Interviewer: The target is an inorganic diphosphatase from Eubacteriales, and the binder is an antibody Fv. Which surface does it cover?

Target sequence: MKRSVTVIVDRPLGSTHPAHPGLVYPVNYGYVPGVIAADGEEQDAYILGSDEPVRQFTGVLAAVVYRRDDVEEKWVVVPVDADFTEAEIARLIDFQEQYFNSTVHLCGD

Starting design: VH: QVQLVESGGNVVQPGRSLRLSCTASGFTFSDHDMHWVRQAPDKGLEWVAIIDYETGKKFYADSVKGRFTISRDNSKDTLYLQMNSLRAEDTAVYYCAKDAKDSGPHVYMDVWGQGTTVTVSS VL: DIQMTQSPSTLSASVGDRVTITCRASQSIKKDLAWYQQKPGKAPKLLIYKASSLESGVPSRFSGSGSGTEFTLTISGLQPDDFATYYCQQDYDRITFGQGTKVEIK

Designer: VH and VL CDR3 surround a target loop running from Thr16 to Gly22, and VH also reaches a helix at Gln96. VL covers an acidic patch that includes Asp10, Asp39, Glu41 and Asp70. Numbering is sequential along each chain, and residues without a VH or VL label are the target's. All the structures and outcomes here are predicted, and none is measured.

Interviewer: The starting design is the current lead. What happens with VH isoleucine 50 to leucine?

Designer: Predicted binding is much weaker. This CDR2 isoleucine rests against Pro21, and with leucine the complex has no reliable placement. The side chains differ only in branching, so shape probably matters here.

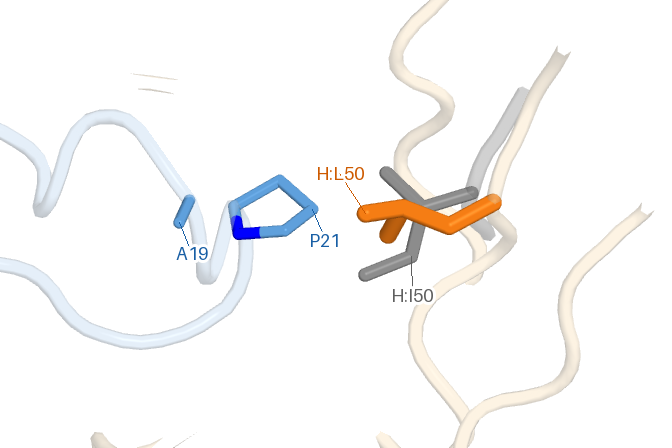
VH isoleucine 50 to leucine near Ala19 and Pro21, with the old side chain gray, the new one orange and target residues blue. In every panel, a dashed line is a polar contact in that particular model; some don't hold up in repeat predictions, and the text doesn't count them.

Interviewer: And VH isoleucine 50 to glutamate with VH glycine 104 to tyrosine?

Designer: Predicted binding is reduced. In the lead, VH Ile50 touches Pro21 and the backbone of VH Gly104, in CDR3, hydrogen-bonds to His20. The candidate's pose is uncertain. Either the charge beside proline or the added bulk could be responsible.

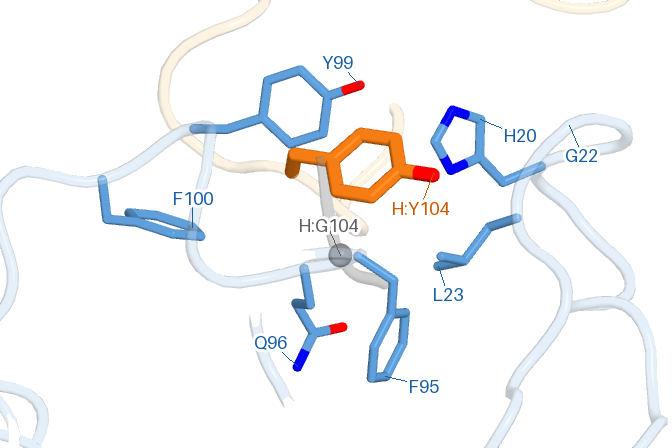
VH glycine 104 to tyrosine, laid onto the earlier pose near His20, Gln96 and Tyr99.

Interviewer: What about VH aspartate 52 to asparagine and VH phenylalanine 59 to leucine?

Designer: Predicted binding is essentially unchanged, so the lead stays. Asparagine still touches Gly22, while the smaller leucine keeps Ala19 and Pro21 but loses Pro18. VH Asp33 also loses its hydrogen bond to His20, and VH Lys57 leaves Pro21, at no evident net cost.

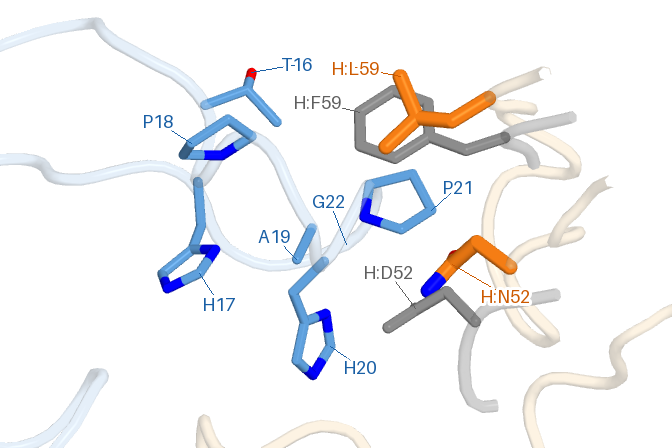
VH phenylalanine 59 to leucine and VH aspartate 52 to asparagine, along the loop from Thr16 to Gly22.

Interviewer: How does VH glycine 104 to lysine fare alongside VL arginine 94 to proline?

Designer: The modelled interface deteriorates. Lysine lies against His20 and Tyr99, and the backbone hydrogen bond to His20 passes to VH Pro105 and VH His106, suggesting a shifted loop. VL position 94, in CDR3, only grazes Pro18 and Ala19 either way. This pair cannot apportion the loss.

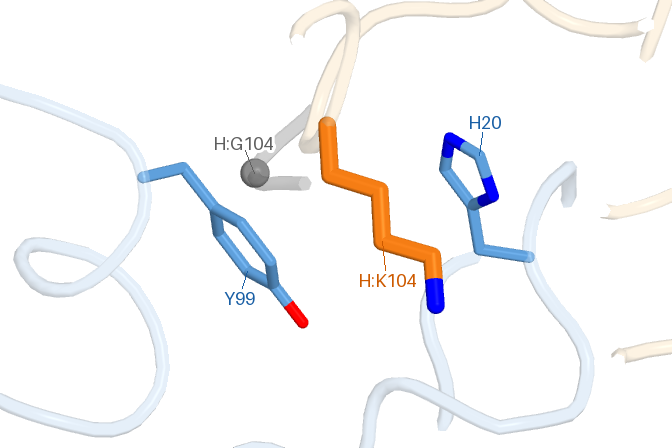
VH glycine 104 to lysine near His20 and Tyr99, with the old binder laid onto the new pose.

Interviewer: And VH isoleucine 50 to glutamine with VH serine 103 to lysine?

Designer: Together they are predicted to impair binding severely. The isoleucine meets Pro21 and the serine just brushes Phe100, but the candidate has no dependable pose. A polar amide seems a poor partner for proline, though the lysine may contribute.

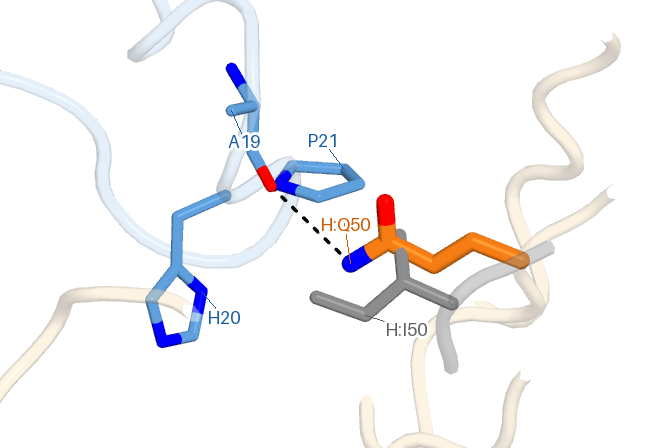
VH isoleucine 50 to glutamine near Ala19, His20 and Pro21.

Interviewer: What does VH histidine 106 to tyrosine do?

Designer: Predicted binding is improved, and this becomes the current lead. The CDR3 histidine makes no consistent contact, whereas tyrosine hydrogen-bonds to Glu72 and sets its ring against Phe100. Its longer reach apparently serves both a polar and an aromatic neighbor.

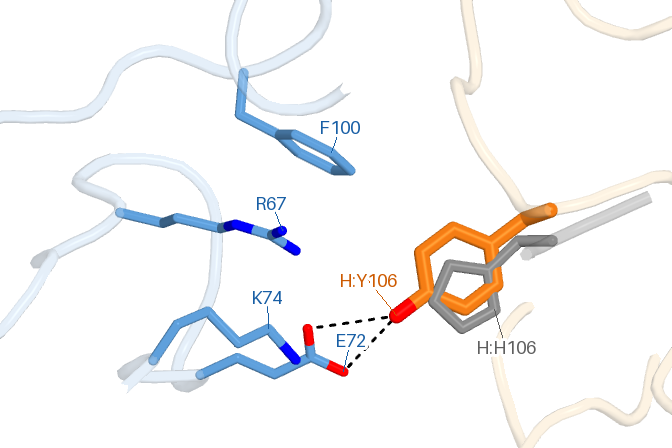
VH histidine 106 to tyrosine among Arg67, Glu72, Lys74 and Phe100.

Interviewer: With that lead, what about VH aspartate 52 to glutamate?

Designer: The modelled interface deteriorates sharply. Aspartate sits against Gly22, and glutamate leaves the pose unresolved. The charge is the same, and the similarly sized asparagine is tolerated in its paired candidate, so extra length is the likely problem.

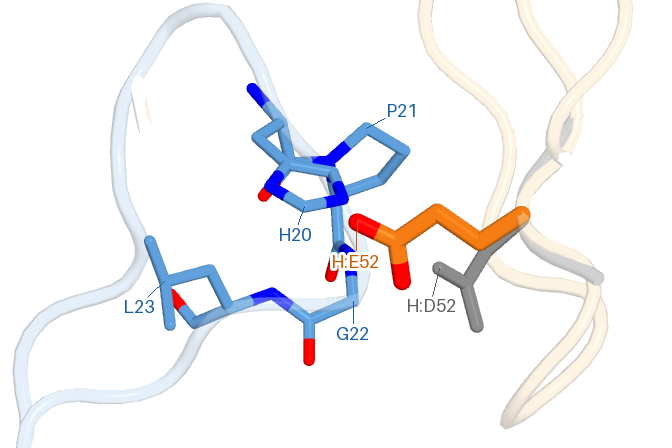
VH aspartate 52 to glutamate, laid onto the earlier pose near His20, Pro21 and Gly22.

Interviewer: And VH phenylalanine 59 to tryptophan with VL isoleucine 95 to phenylalanine?

Designer: Predicted binding is far weaker. Tryptophan adds Thr16 and His20 to the old contacts, and VL position 95 still touches Ala19. VH Asp52 and VH Thr55 gain contacts at Gly22. However, VH Pro105 trades His17 and Gln96 for His20, and VL Tyr92 loses its hydrogen bond to Asp10. The larger rings may displace the binder despite touching more of the loop.

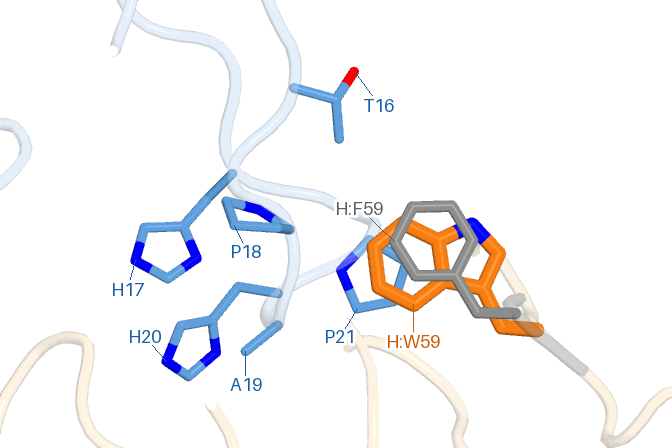
VH phenylalanine 59 to tryptophan beside the loop from Thr16 to Pro21.

Interviewer: How about VH valine 107 to histidine?

Designer: That is predicted to impair binding greatly. This CDR3 valine nestles against Ala19 and His20, and with histidine no trustworthy pose emerges. A larger, polar ring probably cannot fit that space.

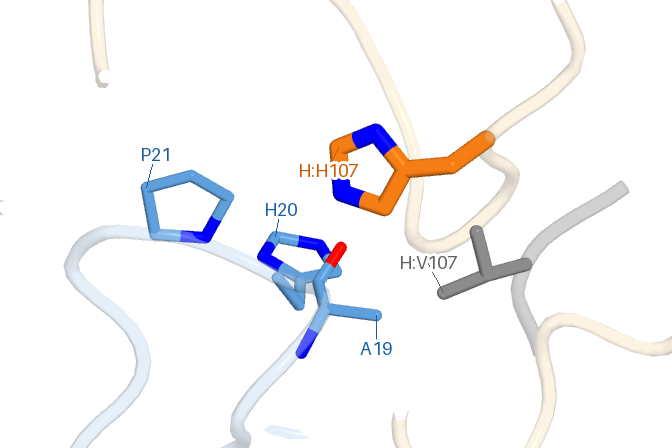
VH valine 107 to histidine near Ala19, His20 and Pro21.

Interviewer: What comes of VH isoleucine 50 to tyrosine with VL lysine 30 to histidine?

Designer: Predicted binding is heavily reduced, and the pose is uncertain. In the lead, the CDR1 lysine forms salt bridges with Asp10 and Asp44 and touches Glu41. Histidine is shorter and mostly neutral, while tyrosine adds bulk where isoleucine meets Pro21. Either might suffice.

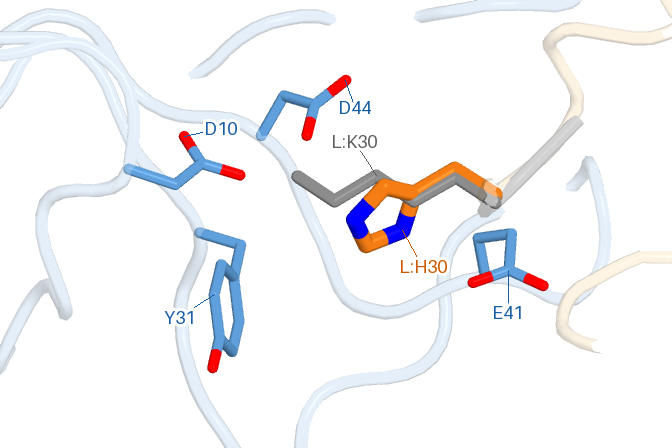
VL lysine 30 to histidine, laid onto the earlier pose near Asp10, Glu41 and Asp44.

Interviewer: And VH glycine 104 to lysine by itself?

Designer: Predicted binding is weaker. Lysine again meets His20 and Tyr99, and the backbone bond to His20 moves to VH Pro105 and VH Tyr106. A new hydrogen bond from VH Glu54 to Tyr99 does not compensate. Glycine's small size or flexibility seems to suit this loop.

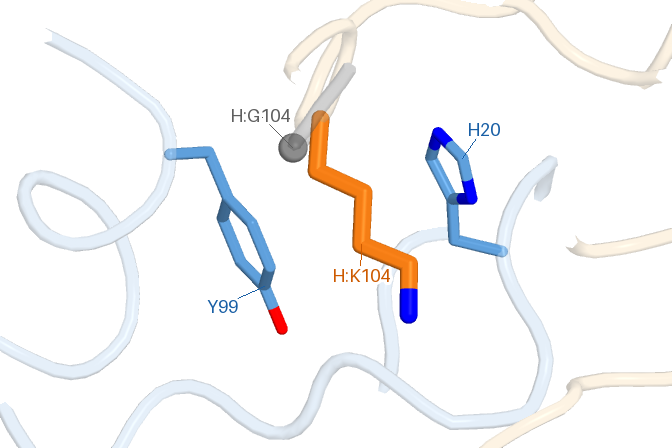
VH glycine 104 to lysine near His20 and Tyr99.

Interviewer: What about VL lysine 30 to glutamine?

Designer: The modelled interface deteriorates badly, with no settled pose. Glutamine can hydrogen-bond but cannot replace the salt bridges to Asp10 and Asp44. As the only substitution here, it points to a need for positive charge.

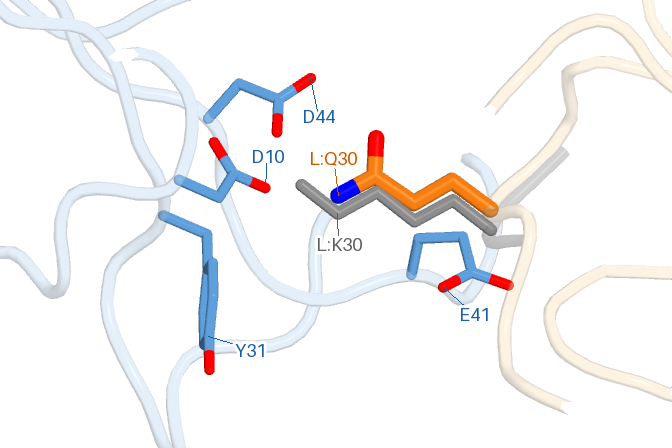
VL lysine 30 to glutamine among Asp10, Tyr31, Glu41 and Asp44.

Interviewer: How does VH aspartate 99 to methionine fare?

Designer: The modelled interface improves, making this the current lead. The aspartate, at the base of CDR3, has no lasting contact, while methionine reaches His20. A flexible nonpolar chain plausibly suits that ring, and the gain comes despite VL Lys31 losing its contacts with Asp39 and Glu41.

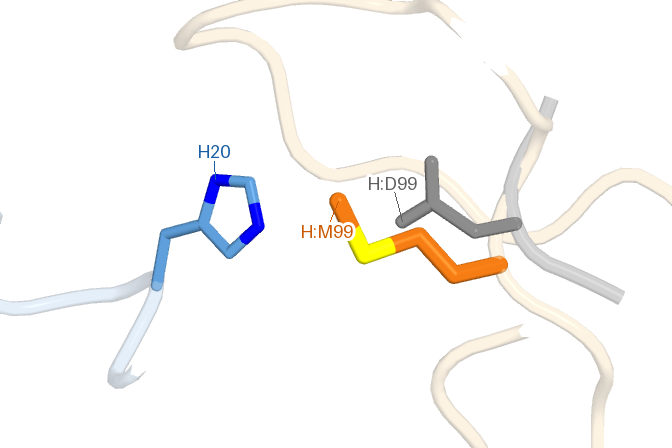
VH aspartate 99 to methionine beside His20.

Interviewer: And VL arginine 94 to proline alone?

Designer: Predicted binding is reduced. Both residues only skim Pro18 and Ala19, though VH Phe59 loses its contact with Ala19. The contacts explain little, but proline may constrain the CDR3 backbone unfavorably.

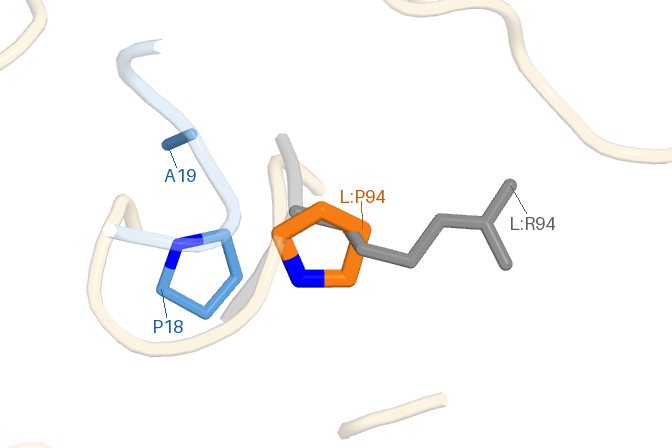
VL arginine 94 to proline near Pro18 and Ala19.

Interviewer: What about VH serine 103 to tyrosine with VL isoleucine 95 to leucine?

Designer: The pair is predicted to impair binding. Where serine brushes Phe100, tyrosine leans on Tyr99, and VH Asp102 loses its own contact there. Leucine keeps Ala19, and VL Lys31 regains Asp39 and Glu41. These exchanges give no clear cause.

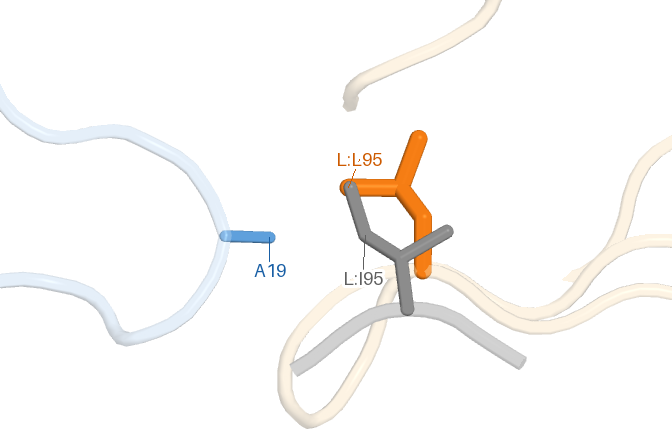
VL isoleucine 95 to leucine beside Ala19.

Interviewer: And VH glycine 104 to phenylalanine?

Designer: Predicted binding is much weaker. The ring touches His20, Leu23, Gln96 and Tyr99, but the backbone bond to His20 disappears. So do the hydrogen bonds from VH Asp33 to His20 and VH Pro105 to His17, and the VH Asp102 contact with Tyr99. As with lysine, bulk seems to disturb the loop's fit.

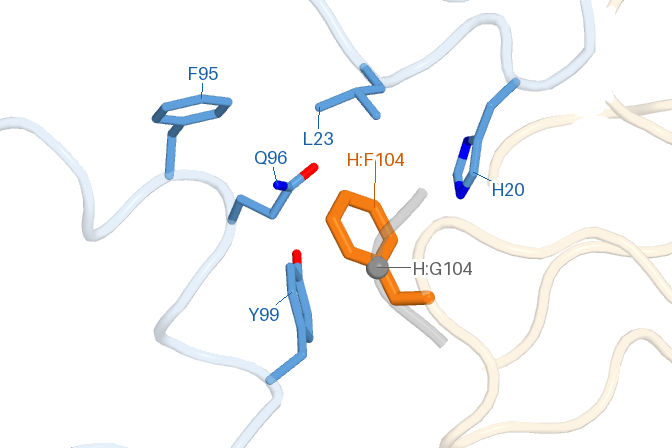
VH glycine 104 to phenylalanine among His20, Leu23, Gln96 and Tyr99.

Interviewer: What happens with VH aspartate 102 to glycine and VL arginine 94 to valine?

Designer: Predicted binding is stronger, and both enter the current lead. Glycine only grazes Tyr99, which the CDR3 aspartate rests against. Valine skims just Pro18, and VH Phe59 loses Ala19. These thinner contacts do not explain the gain, and neither substitution can take the credit alone.

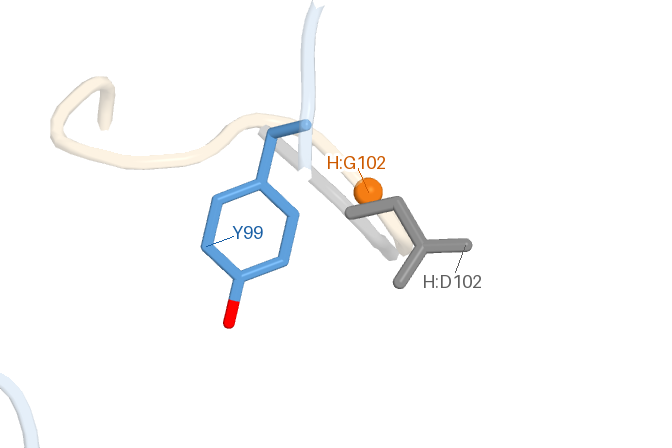
VH aspartate 102 to glycine near Tyr99.

Interviewer: And VH glutamate 54 to lysine with VL isoleucine 29 to valine?

Designer: The modelled interface improves, so both carry forward. The CDR2 lysine hydrogen-bonds to Gln98, where glutamate has no steady partner, and VL position 29 makes no stable contact either way. His20 gains hydrogen bonds from VH Asp52 and VH Ser103 and contact with VH Phe59, while losing VH Met99 and VH Val107. Lysine's reach may help, but its effect is not isolated.

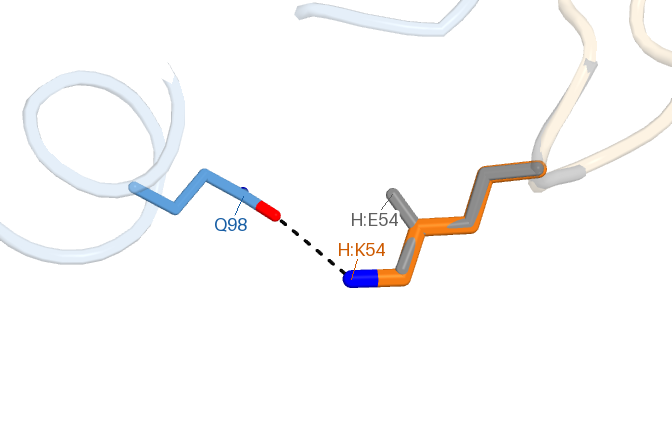
VH glutamate 54 to lysine near Gln98, with the old binder laid onto the new pose.

Interviewer: Which design is best overall?

Designer: That latest lead, with a confidently modelled interface and far stronger predicted binding than the start. It carries VH Lys54, Met99, Gly102 and Tyr106, plus VL Val29 and Val94.

Final design: VH: QVQLVESGGNVVQPGRSLRLSCTASGFTFSDHDMHWVRQAPDKGLEWVAIIDYKTGKKFYADSVKGRFTISRDNSKDTLYLQMNSLRAEDTAVYYCAKMAKGSGPYVYMDVWGQGTTVTVSS VL: DIQMTQSPSTLSASVGDRVTITCRASQSVKKDLAWYQQKPGKAPKLLIYKASSLESGVPSRFSGSGSGTEFTLTISGLQPDDFATYYCQQDYDVITFGQGTKVEIK

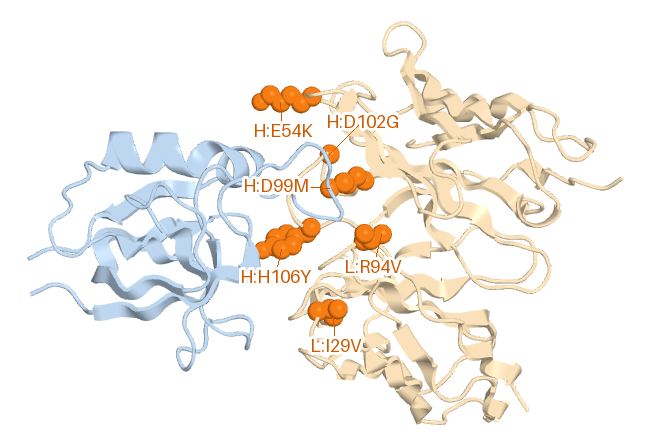
The final complex, with the target pale blue, the binder pale orange and side chains that differ from the start as orange spheres.

Interviewer: What does this target want from a binder?

Designer: The predictions favor a close fit around the His20 loop: isoleucine at VH 50 against Pro21, a short side chain at VH 52, glycine at VH 104 and compact valine at VH 107. VH Asp33, Asp52, Ser103 and Gly104 supply hydrogen bonds to His20, while VH Phe59 and VL Ile95 cover the loop's nonpolar parts.

At the acidic patch, they favor positive charge, especially VL Lys30 against Asp10 and Asp44, with VL Lys50 pairing with Asp70 and Glu72. Tyrosine at VH 106 bridges Arg67, Glu72 and Phe100. Methionine is preferred to aspartate at VH 99, although its His20 contact does not persist, and VH Lys54 reaching Gln98 has support only as part of a pair.

They disfavor neutralizing VL Lys30, putting proline at VL 94, reshaping VH Ile50 and adding bulk at VH 52, 104 or 107. Around this loop, extra contacts seem to be worth less than preserving the fit.